The target is a PRD domain-containing protein from Lactobacillaceae, possibly a single domain of a larger chain. Its site is a largely helical surface with a few loop residues, where hydrophobic side chains mix with acidic and basic ones.

The target sequence: MHIVEAQMNQTIDDLDGLTQFIQKVIQILKYACHQEIDEHSAYYYRFVTHLRYLAQRISSNQISVEKTDSSMLEIIKLQYPDAYQAAEKVLNFIQNEYNCRLASDELIYLTIHIEKLIRHTNTN

The starting binder, an antibody Fv: VH: QVQLVQSGAEVKKPGASVKVSCKASGYTITSYVQHWVRQAPGQGLEWMGRINPDGDDPKYAPRLQDRVTMTRDTSTSTVYMELSSLRSEDTAVYYCARPEGLELDYWGQGTTVTVSS VL: DVVMTQSPLSLPVTLGQPASISCKSSQSLDDPYAELLINWFQQRPGQSPRRLIYWLDDHDSGVPDRFSGSGSGTDFTLKISRVEAEDVGVYYCMQSFLDQNTFGQGTRLEIK

Backbone model:
């Protein structure tokens, strides 16, 4: 865990590492949601931008602190259960792969991004 | 159908307290956040605070924190806002609201509170 | 304390023309999380407020497609592609990023 974590943290700093990080997250999302993701949508680009900021914080050890209250998390879990479960899987992957602890705020933001992405992909 | 019905208008003297009620129907109040927002005459909206689904940790605007209390009664599906040590600046229309997520945003009709000597 | 500053405060618009309302946060929000917690409200004369936009750019139910929200960092925008007579009212942005909610001071939209 520690050796793999340290090497993964260093590779996430460069373009290839960042690209692999994003690709792994998208694979997890497709798997968890049982559907394809529209990689040409504005929602996809915003999600990827979010992942880039998250990667920067992981590589610099600037782990986020709680900024929103817990009631938002309870509401999004109740209203968006599929997106919430997918967000949990993404969060767990990141924490295990990079040996870090992320604030529950990340779960909120991941769920919102995933819900917007899923909603847009399935509507024509 | 979701409705938020507020108590009637109030006239109060400075230093008194007011307790405004908001009766919810068409949804379960323990599953949503309820907010209170006020609007002084000719002014914009001011967020006062919220009561969370579990009821244990209401959040208040810092400017009002020492004077406001938000509670609920789940048996009557009613939320309450109490404002103490009233001043003339507290003259406003007070709204309860449920502006959350994908669910439709619902607002009460407003309760006019007038504080005058 | 976060302050949300709207401009313009008064916006006269010709029917059928576009309108744009700006909302700026007093805090530097180079965090993309902050933009997800931006909402827009409409208050028609004599009515309770109504939410138009939540999570930056999602429409509430029944909101016409001519309304759109956007922005990032500290700068957020509500656009109306073609103003209709029913759009008269006051528009408020609101943020809920820092464990409290803050409304902008409002923008009064009028038909000239």
């Amino acid at each position: 865990m520690h050796i793999v974590e340290a090497q993964m943290n260093q590779t996430i700093d460069d373009l290839d590492g960042l690209t692999q990080f994003i690709q792994k997250v998208i694979q997890i999302l497709k798997y968890a949601c049982h559907q394809e993701i529209d990689e040409h949508s504005a929602y996809y680009y915003r999600f990827v931008t979010h992942l880039r900021y998250l990667a920067q914080r992981i590589s610099s050890n600037q782990i986020s602190v709680e900024k929103t209250d817990s009631s938002m998390l309870e509401i999004i879990k109740l209203q968006y259960p599929d997106a919430y479960q997918a967000a949990e899987k993404v969060l767990n992957f990141i924490q295990n792969e990079y040996n870090c602890r992320l604030a529950s705020d990340e779960l909120i933001y991941l769920t919102i991004h995933i819900e917007k992405l899923i909603r847009h992909t399935n509507t024509n | 159908q979701v409705q938020l019905v507020q108590s009637g208008a109030e006239v109060k003297k400075p230093g008194a307290s007011v307790k405004v009620s908001c009766k919810a129907s068409g949804y379960t109040i323990t599953s949503y956040v309820q907010h209170w927002v006020r609007q002084a005459p000719g002014q914009g909206l001011e967020w006062m605070g919220r009561i969370n689904p579990d009821g244990d940790d209401p959040k208040y605007a810092p400017r009002l924190q020492d004077r406001v209390t938000m509670t609920r009664d789940t048996s009557t599906s009613t939320v309450y806002m109490e404002l103490s040590s009233l001043r003339s600046e507290d003259t406003a229309v007070y709204y309860c609201a449920r502006p959350e997520g994908l669910e439709l945003d619902y607002w009460g009709q407003g309760t006019t509170v007038t504080v005058s000597s | 304390d976060v302050v949300m500053t709207q401009s313009p405060l008064s916006l006269p618009v010709t029917l059928g023309q576009p309108a744009s309302i700006s909302c700026k946060s007093s805090q530097s929000l180079d965090d993309p999380y902050a933009e997800l917690l931006i909402n827009w409200f409409q208050q028609r004369p004599g009515q309770s407020p109504r939410r138009l936009i939540y999570w930056l750019d999602d429409h509430d139910s029944g909101v016409p497609d001519r309304f759109s929200g956007s922005g990032s960092g500290t700068d957020f925008t509500l656009k109306i592609s073609r103003v209709e007579a029913e759009d008269v009212g006051v528009y408020y942005c609101m943020q809920s990023f820092l464990d409290q909610n803050t409304f902008g001071q409002g923008t009064r939209l009028e038909i000239k």

Numbering is sequential along each chain; binder residues carry VH or VL, and all others belong to the target. Each variant is compared with the parent, the best design up to that point. Structures and outcomes alike come from computer prediction, with no laboratory measurement behind them.

What happens with VH R50→K, which trades one basic residue for another in CDR-H2? The variant ranks about level, and the parent stays. Lysine keeps the salt bridge to D69 and adds a hydrogen bond to S71, while VH K59 loses its contact with D69. Either positive side chain seems able to serve this acidic loop residue.

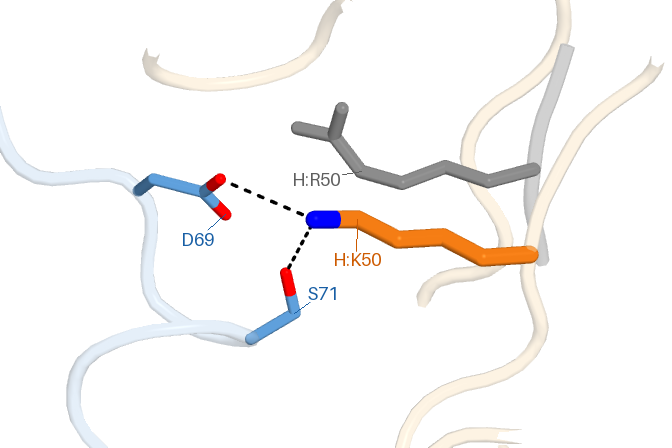
VH R50→K beside target D69 and S71, with the old side chain gray, the new one orange and the target's residues blue. These views use one predicted model apiece and draw its polar contacts as dashes; some don't hold up in repeat predictions, and the text doesn't count them.

Does one extra methylene matter, as in VL D58→E in CDR-L2? This variant is expected to be a stronger binder and becomes the parent. Aspartate already forms salt bridges with K116 and R119. Glutamate keeps both and also reaches H120, lying against it and forming a hydrogen bond. The same charge on a longer arm apparently fits this basic stretch of helix better.

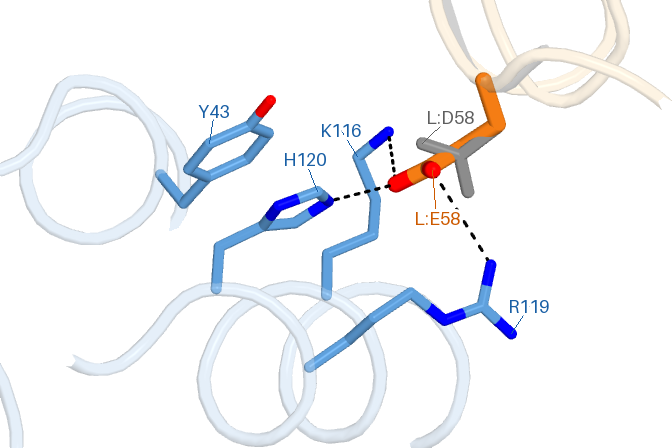
VL D58→E with target Y43, K116, R119 and H120.

How does CDR-L1 respond to VL Y33→G together with VL A34→E? The modelled interface improves, and both mutations are carried forward. The tyrosine lay against H50 and Y109 and hydrogen-bonded to R57 and E106, whereas glycine only grazes the surface and the new glutamate just brushes Y109. Nearby, VL D31 gains a salt bridge with R57, though it also approaches the negative E106. The loop may settle better without the ring, but the contacts do not fully explain the gain, and neither mutation can be credited alone.

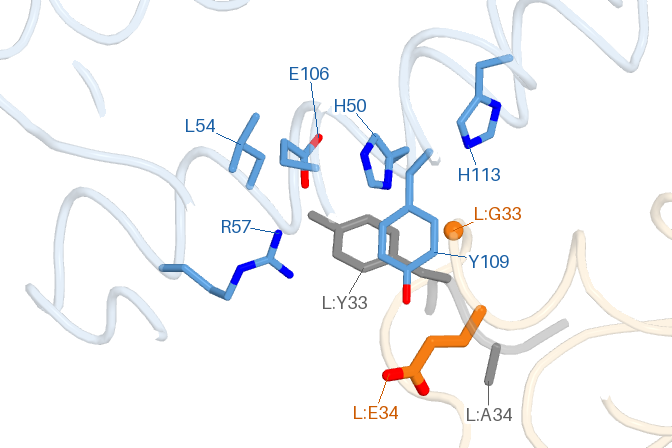
VL Y33→G and VL A34→E with target H50, L54, R57, E106, Y109 and H113.

What about VH D57→E in CDR-H2, paired with VL D57→Y in CDR-L2? The result is a large predicted loss, and the parent stands. VH D57 had no consistent contact, while VL D57 formed a salt bridge with K116 that tyrosine cannot make. That missing charge is a plausible cause, but the variant cannot be placed reliably on the target, and the two mutations are not separated.

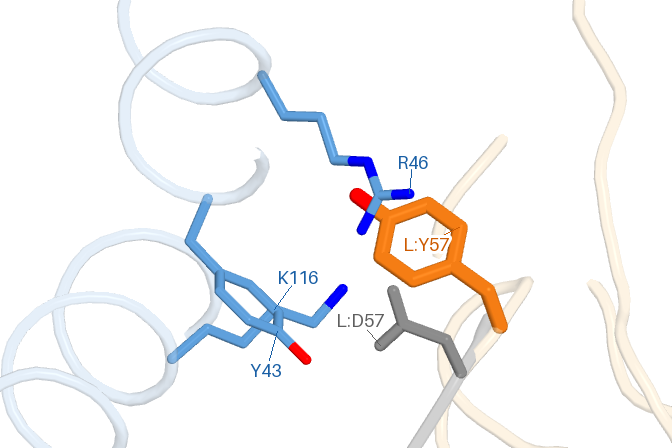
VL D57→Y with target Y43, R46 and K116.

What do two tyrosines in CDR-L1 do, VL E34→Y and VL L36→Y? They are predicted to be tolerated, with no real change in rank, and are not kept. VL Y34 rests on Y109, which the glutamate only brushed. VL Y36 retains the leucine's contacts with I112, H113 and K116 and adds R46, while VH N52 loses its hydrogen bond to S71. Touching more of the target does not necessarily improve a design.

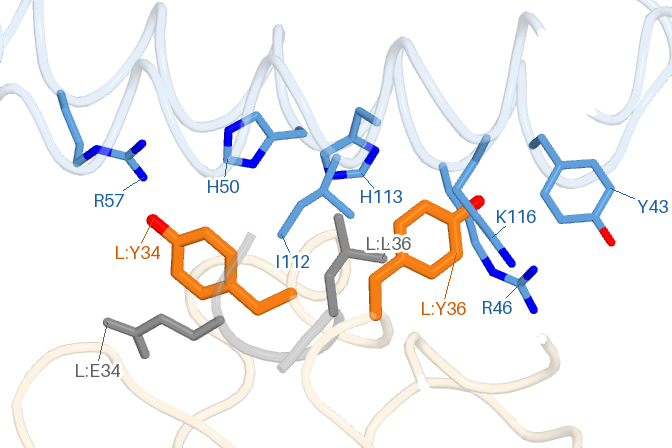
VL L36→Y and VL E34→Y with target Y43, R46, H50, R57, I112, H113 and K116.

What if VL E58→D puts aspartate back, now that CDR-L1 has changed? The variant ranks lower, so glutamate stays. The shorter acid holds K116 but gives up R119 and H120. This supports the idea that reach matters here as well as charge.

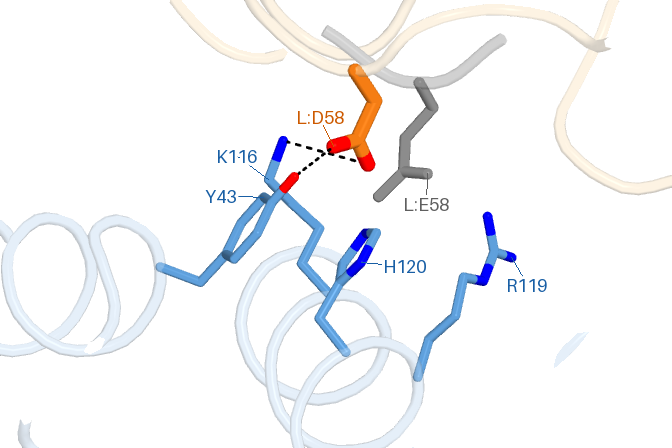
VL E58→D with target Y43, K116, R119 and H120.

How do two small hydroxyl residues fare, VH P53→S in CDR-H2 and VL E58→T? The modelled interface deteriorates sharply, and both are dropped. Serine loses the proline's contact with S71, and neighbouring VH N52 lets go of S71 too. Threonine, short and neutral, only skims K116, where glutamate engaged K116, R119 and H120. Two separate patches suffer, so either mutation could contribute.

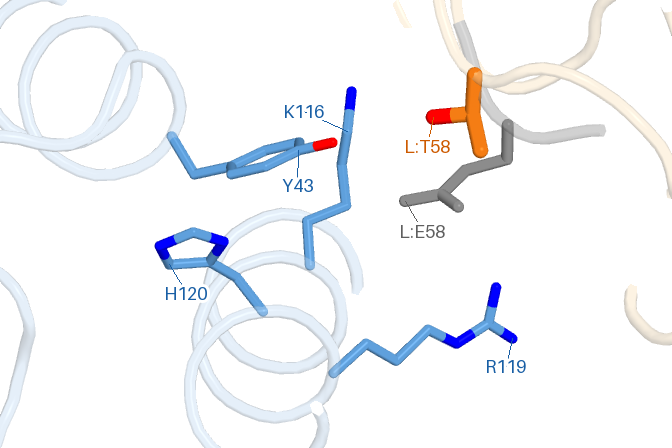
VL E58→T with target Y43, K116, R119 and H120.

What follows from VH D57→S combined with the framework mutation VL Y54→D? A much weaker binder is expected, and the parent is retained. Neither residue at VH 57 holds a steady contact, but VL Y54 hydrogen-bonded to R119, and the aspartate makes no lasting contact in its place. An acid might look like a good partner for arginine, yet this one is probably too short, although the pair does not isolate its effect.

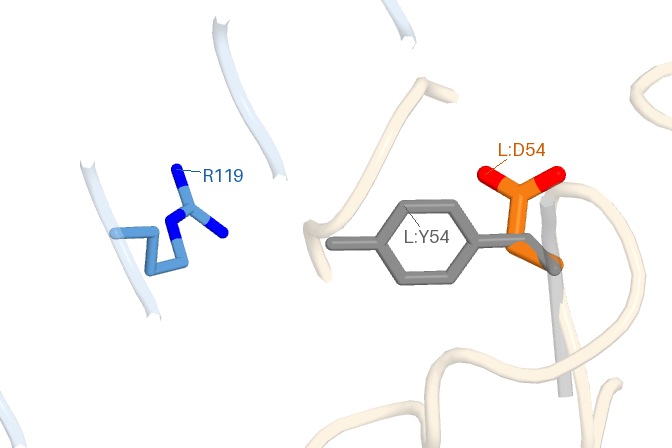
VL Y54→D with target R119.

Where do VL W55→D and VL E58→H, both in CDR-L2, leave the design? It ranks far lower and is set aside. In the parent, the tryptophan spreads across Y80, I112, E115 and K116, with a backbone hydrogen bond to K116. The variant has no dependable binding geometry, so we can only infer that losing the broad ring, the glutamate's salt bridges, or both is responsible.

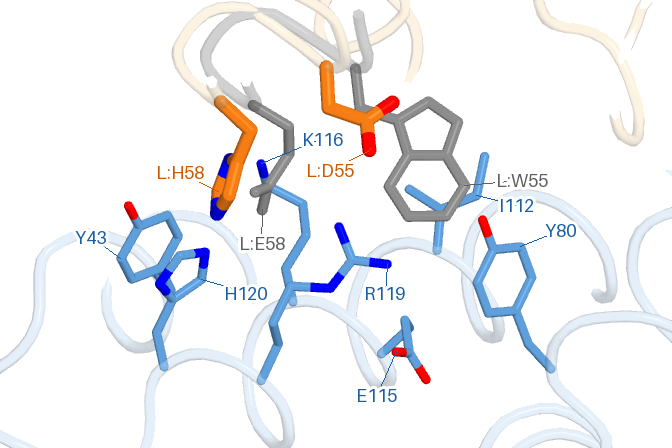
VL W55→D and VL E58→H laid onto the parent's pose, with target Y43, Y80, I112, E115, K116, R119 and H120.

What does a larger hydrophobic residue do in CDR-H1, with VH V33→F? It brings a predicted gain, and this variant becomes the parent. Valine touched only I75, whereas phenylalanine covers S71, M72 and I75. VH N52 loses its hold on S71, but fuller coverage of this largely nonpolar helical patch seems to outweigh that.

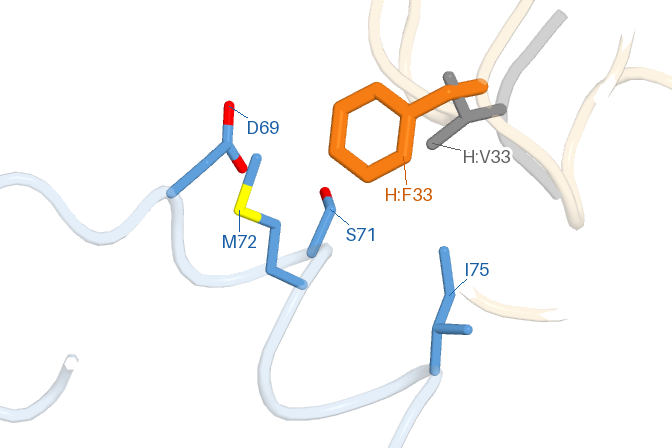
VH V33→F with target D69, S71, M72 and I75.

And if VH F33→R is combined with VL P32→A in CDR-L1? The ranking hardly moves, and the parent remains. Arginine still lies against M72 and I75, and it adds a salt bridge to D69 and a hydrogen bond to S71. The alanine contacts Y109, where proline met Y53 and R57. Arginine's long stem may stand in for the ring, though the two mutations could also be offsetting each other.

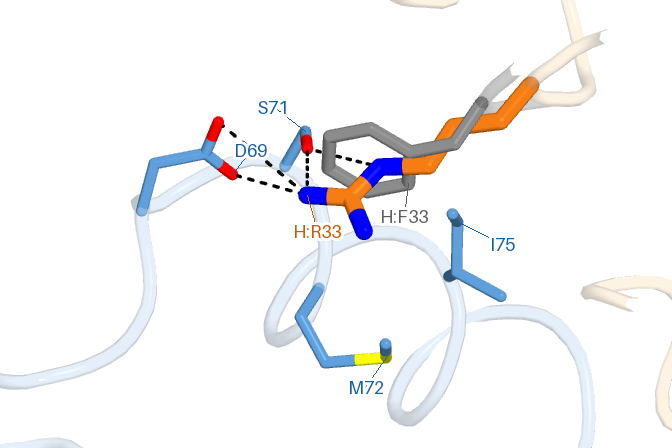
VH F33→R with target D69, S71, M72 and I75.

How does VH L102→M in CDR-H3 do alongside VL E58→H? The pair is predicted to be severely damaging and is not kept. Leucine sat among M72, I75, I76 and I108, and no trustworthy placement emerges to show what methionine does there. Histidine cannot supply the negative charge that paired with K116 and R119. Both variants carrying it fare badly, which casts suspicion on it without clearing methionine.

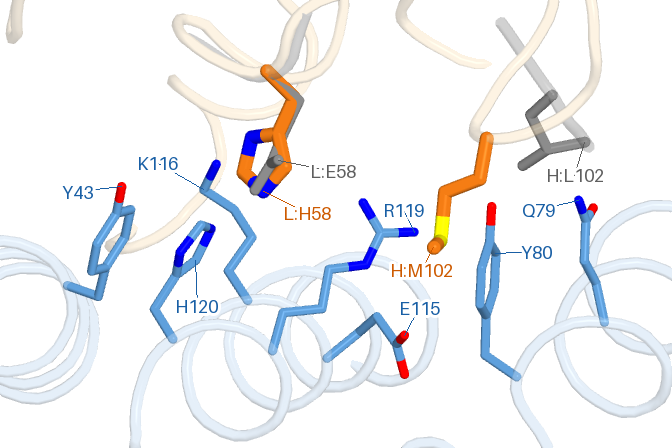
VH L102→M and VL E58→H laid onto the parent's pose, with target Y43, Q79, Y80, E115, K116, R119 and H120.

What does VL E58→N do on its own? The predicted loss is large, and glutamate is retained. Asparagine is about the size of aspartate but uncharged, so it cannot form the salt bridges to K116 and R119, and the modelled complex becomes uncertain. Shortening the acid was costly; removing its charge as well appears to cost much more.

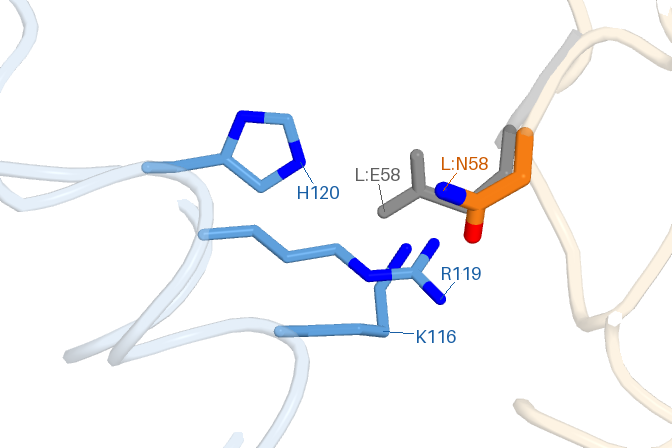
VL E58→N laid onto the parent's pose, with target K116, R119 and H120.

What comes of VH N52→D in CDR-H2 with VH L102→P in CDR-H3? This variant ranks far below the parent and goes no further. Aspartate hydrogen-bonds to S71, which asparagine was only grazing. Proline, however, touches Y80 in place of the leucine's whole hydrophobic cluster, and the backbone hydrogen bond from VH G101 to Q79 disappears. Lost packing and a constrained loop are the likelier explanation, though the aspartate may share the blame.

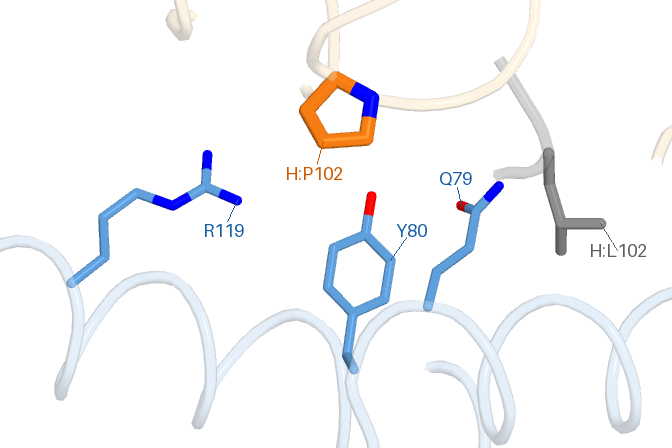
VH L102→P, with the parent laid onto the new pose, beside target Q79, Y80 and R119.

Does it matter if VH P53→T replaces the CDR-H2 proline alone? The variant is expected to be a far weaker binder, so proline stays. Proline rested on S71, while threonine only skims S71 and I75. CDR-H3 also loses the VH G101 bond to Q79 and the VH L102 contact with I75. Since the direct contact is modest, proline's rigidity may be helping to position the neighbouring loops.

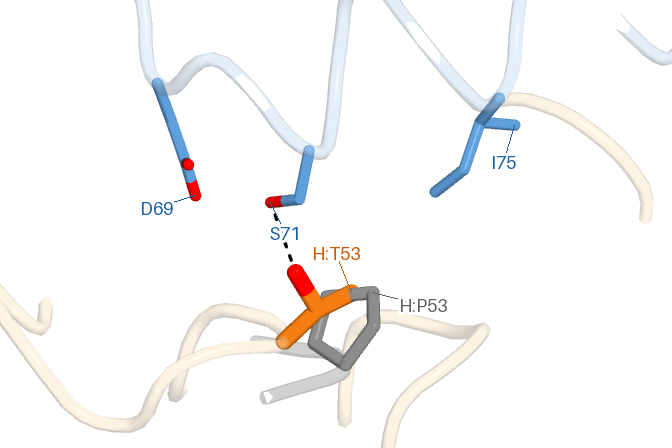
VH P53→T with target D69, S71 and I75.

What about introducing a proline into CDR-H1, with VH F33→P? The modelled interface deteriorates, and phenylalanine is kept. Proline retains I75 but loses S71 and M72, much like the original valine. Phenylalanine and arginine both span this patch, which suggests that the position benefits from reach.

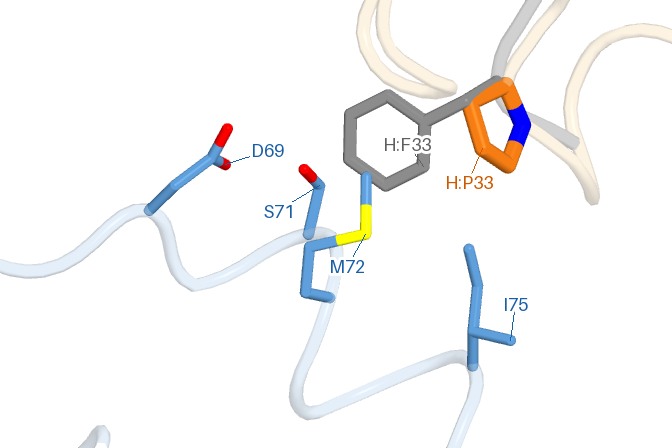
VH F33→P with target D69, S71, M72 and I75.

What happens when two acids are replaced, VH D54→Q in CDR-H2 and VL D99→A in CDR-L3? The combination is predicted to be advantageous and is adopted. Glutamine grazes S71 just as aspartate did, and alanine brushes K67 where its predecessor had no steady contact. These contacts do not explain the gain. Less negative charge near D69 may help, since VL D99 approaches it in some other models, but neither mutation is tested alone.

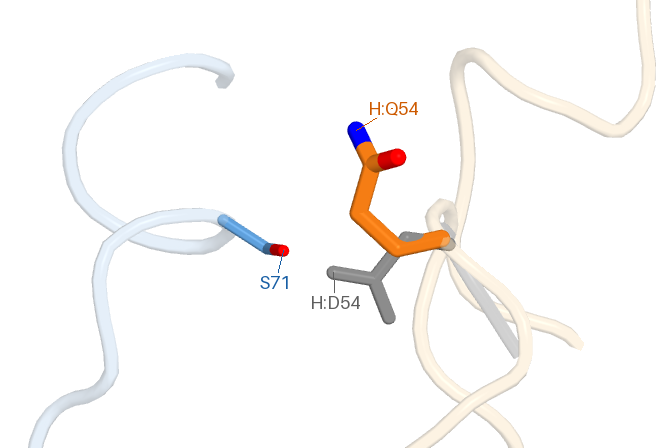
VH D54→Q with target S71.

That variant is the best of the series and ranks far higher than the start. It carries VH V33→F and VH D54→Q, together with VL Y33→G, VL A34→E, VL D58→E and VL D99→A.

Its sequence: VH: QVQLVQSGAEVKKPGASVKVSCKASGYTITSYFQHWVRQAPGQGLEWMGRINPQGDDPKYAPRLQDRVTMTRDTSTSTVYMELSSLRSEDTAVYYCARPEGLELDYWGQGTTVTVSS VL: DVVMTQSPLSLPVTLGQPASISCKSSQSLDDPGEELLINWFQQRPGQSPRRLIYWLDEHDSGVPDRFSGSGSGTDFTLKISRVEAEDVGVYYCMQSFLAQNTFGQGTRLEIK

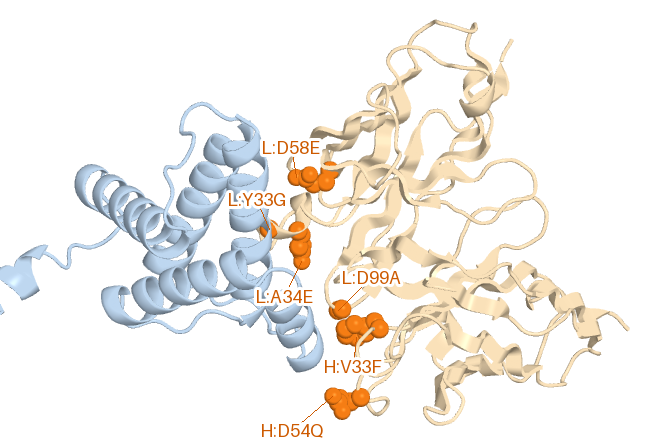
The whole final complex, with the target pale blue, the binder pale orange and the side chains that differ from the start as orange spheres.

So what does this target want from a binder? The predictions most clearly favor glutamate at VL 58, an acid long enough to engage K116, R119 and H120 together. They also favor a large side chain at VH 33, such as phenylalanine, across S71, M72 and I75, with proline kept at VH 53.

Paired mutations give less direct support for keeping leucine at VH 102 in the hydrophobic cluster, tryptophan at VL 55 across Y80, I112 and K116, tyrosine at VL 54 for R119, and aspartate at VL 57 for K116. CDR-L1 looks more accommodating, with glycine at VL 33 and glutamate at VL 34 favored as a pair; in the final model, that glutamate forms a salt bridge with K67. Neutral residues at VH 54 and VL 99 are likewise favored together. The predictions argue against shortening or neutralizing VL 58, shrinking VH 33, or making substitutions likely to reshape the loops at VH 53 and VH 102.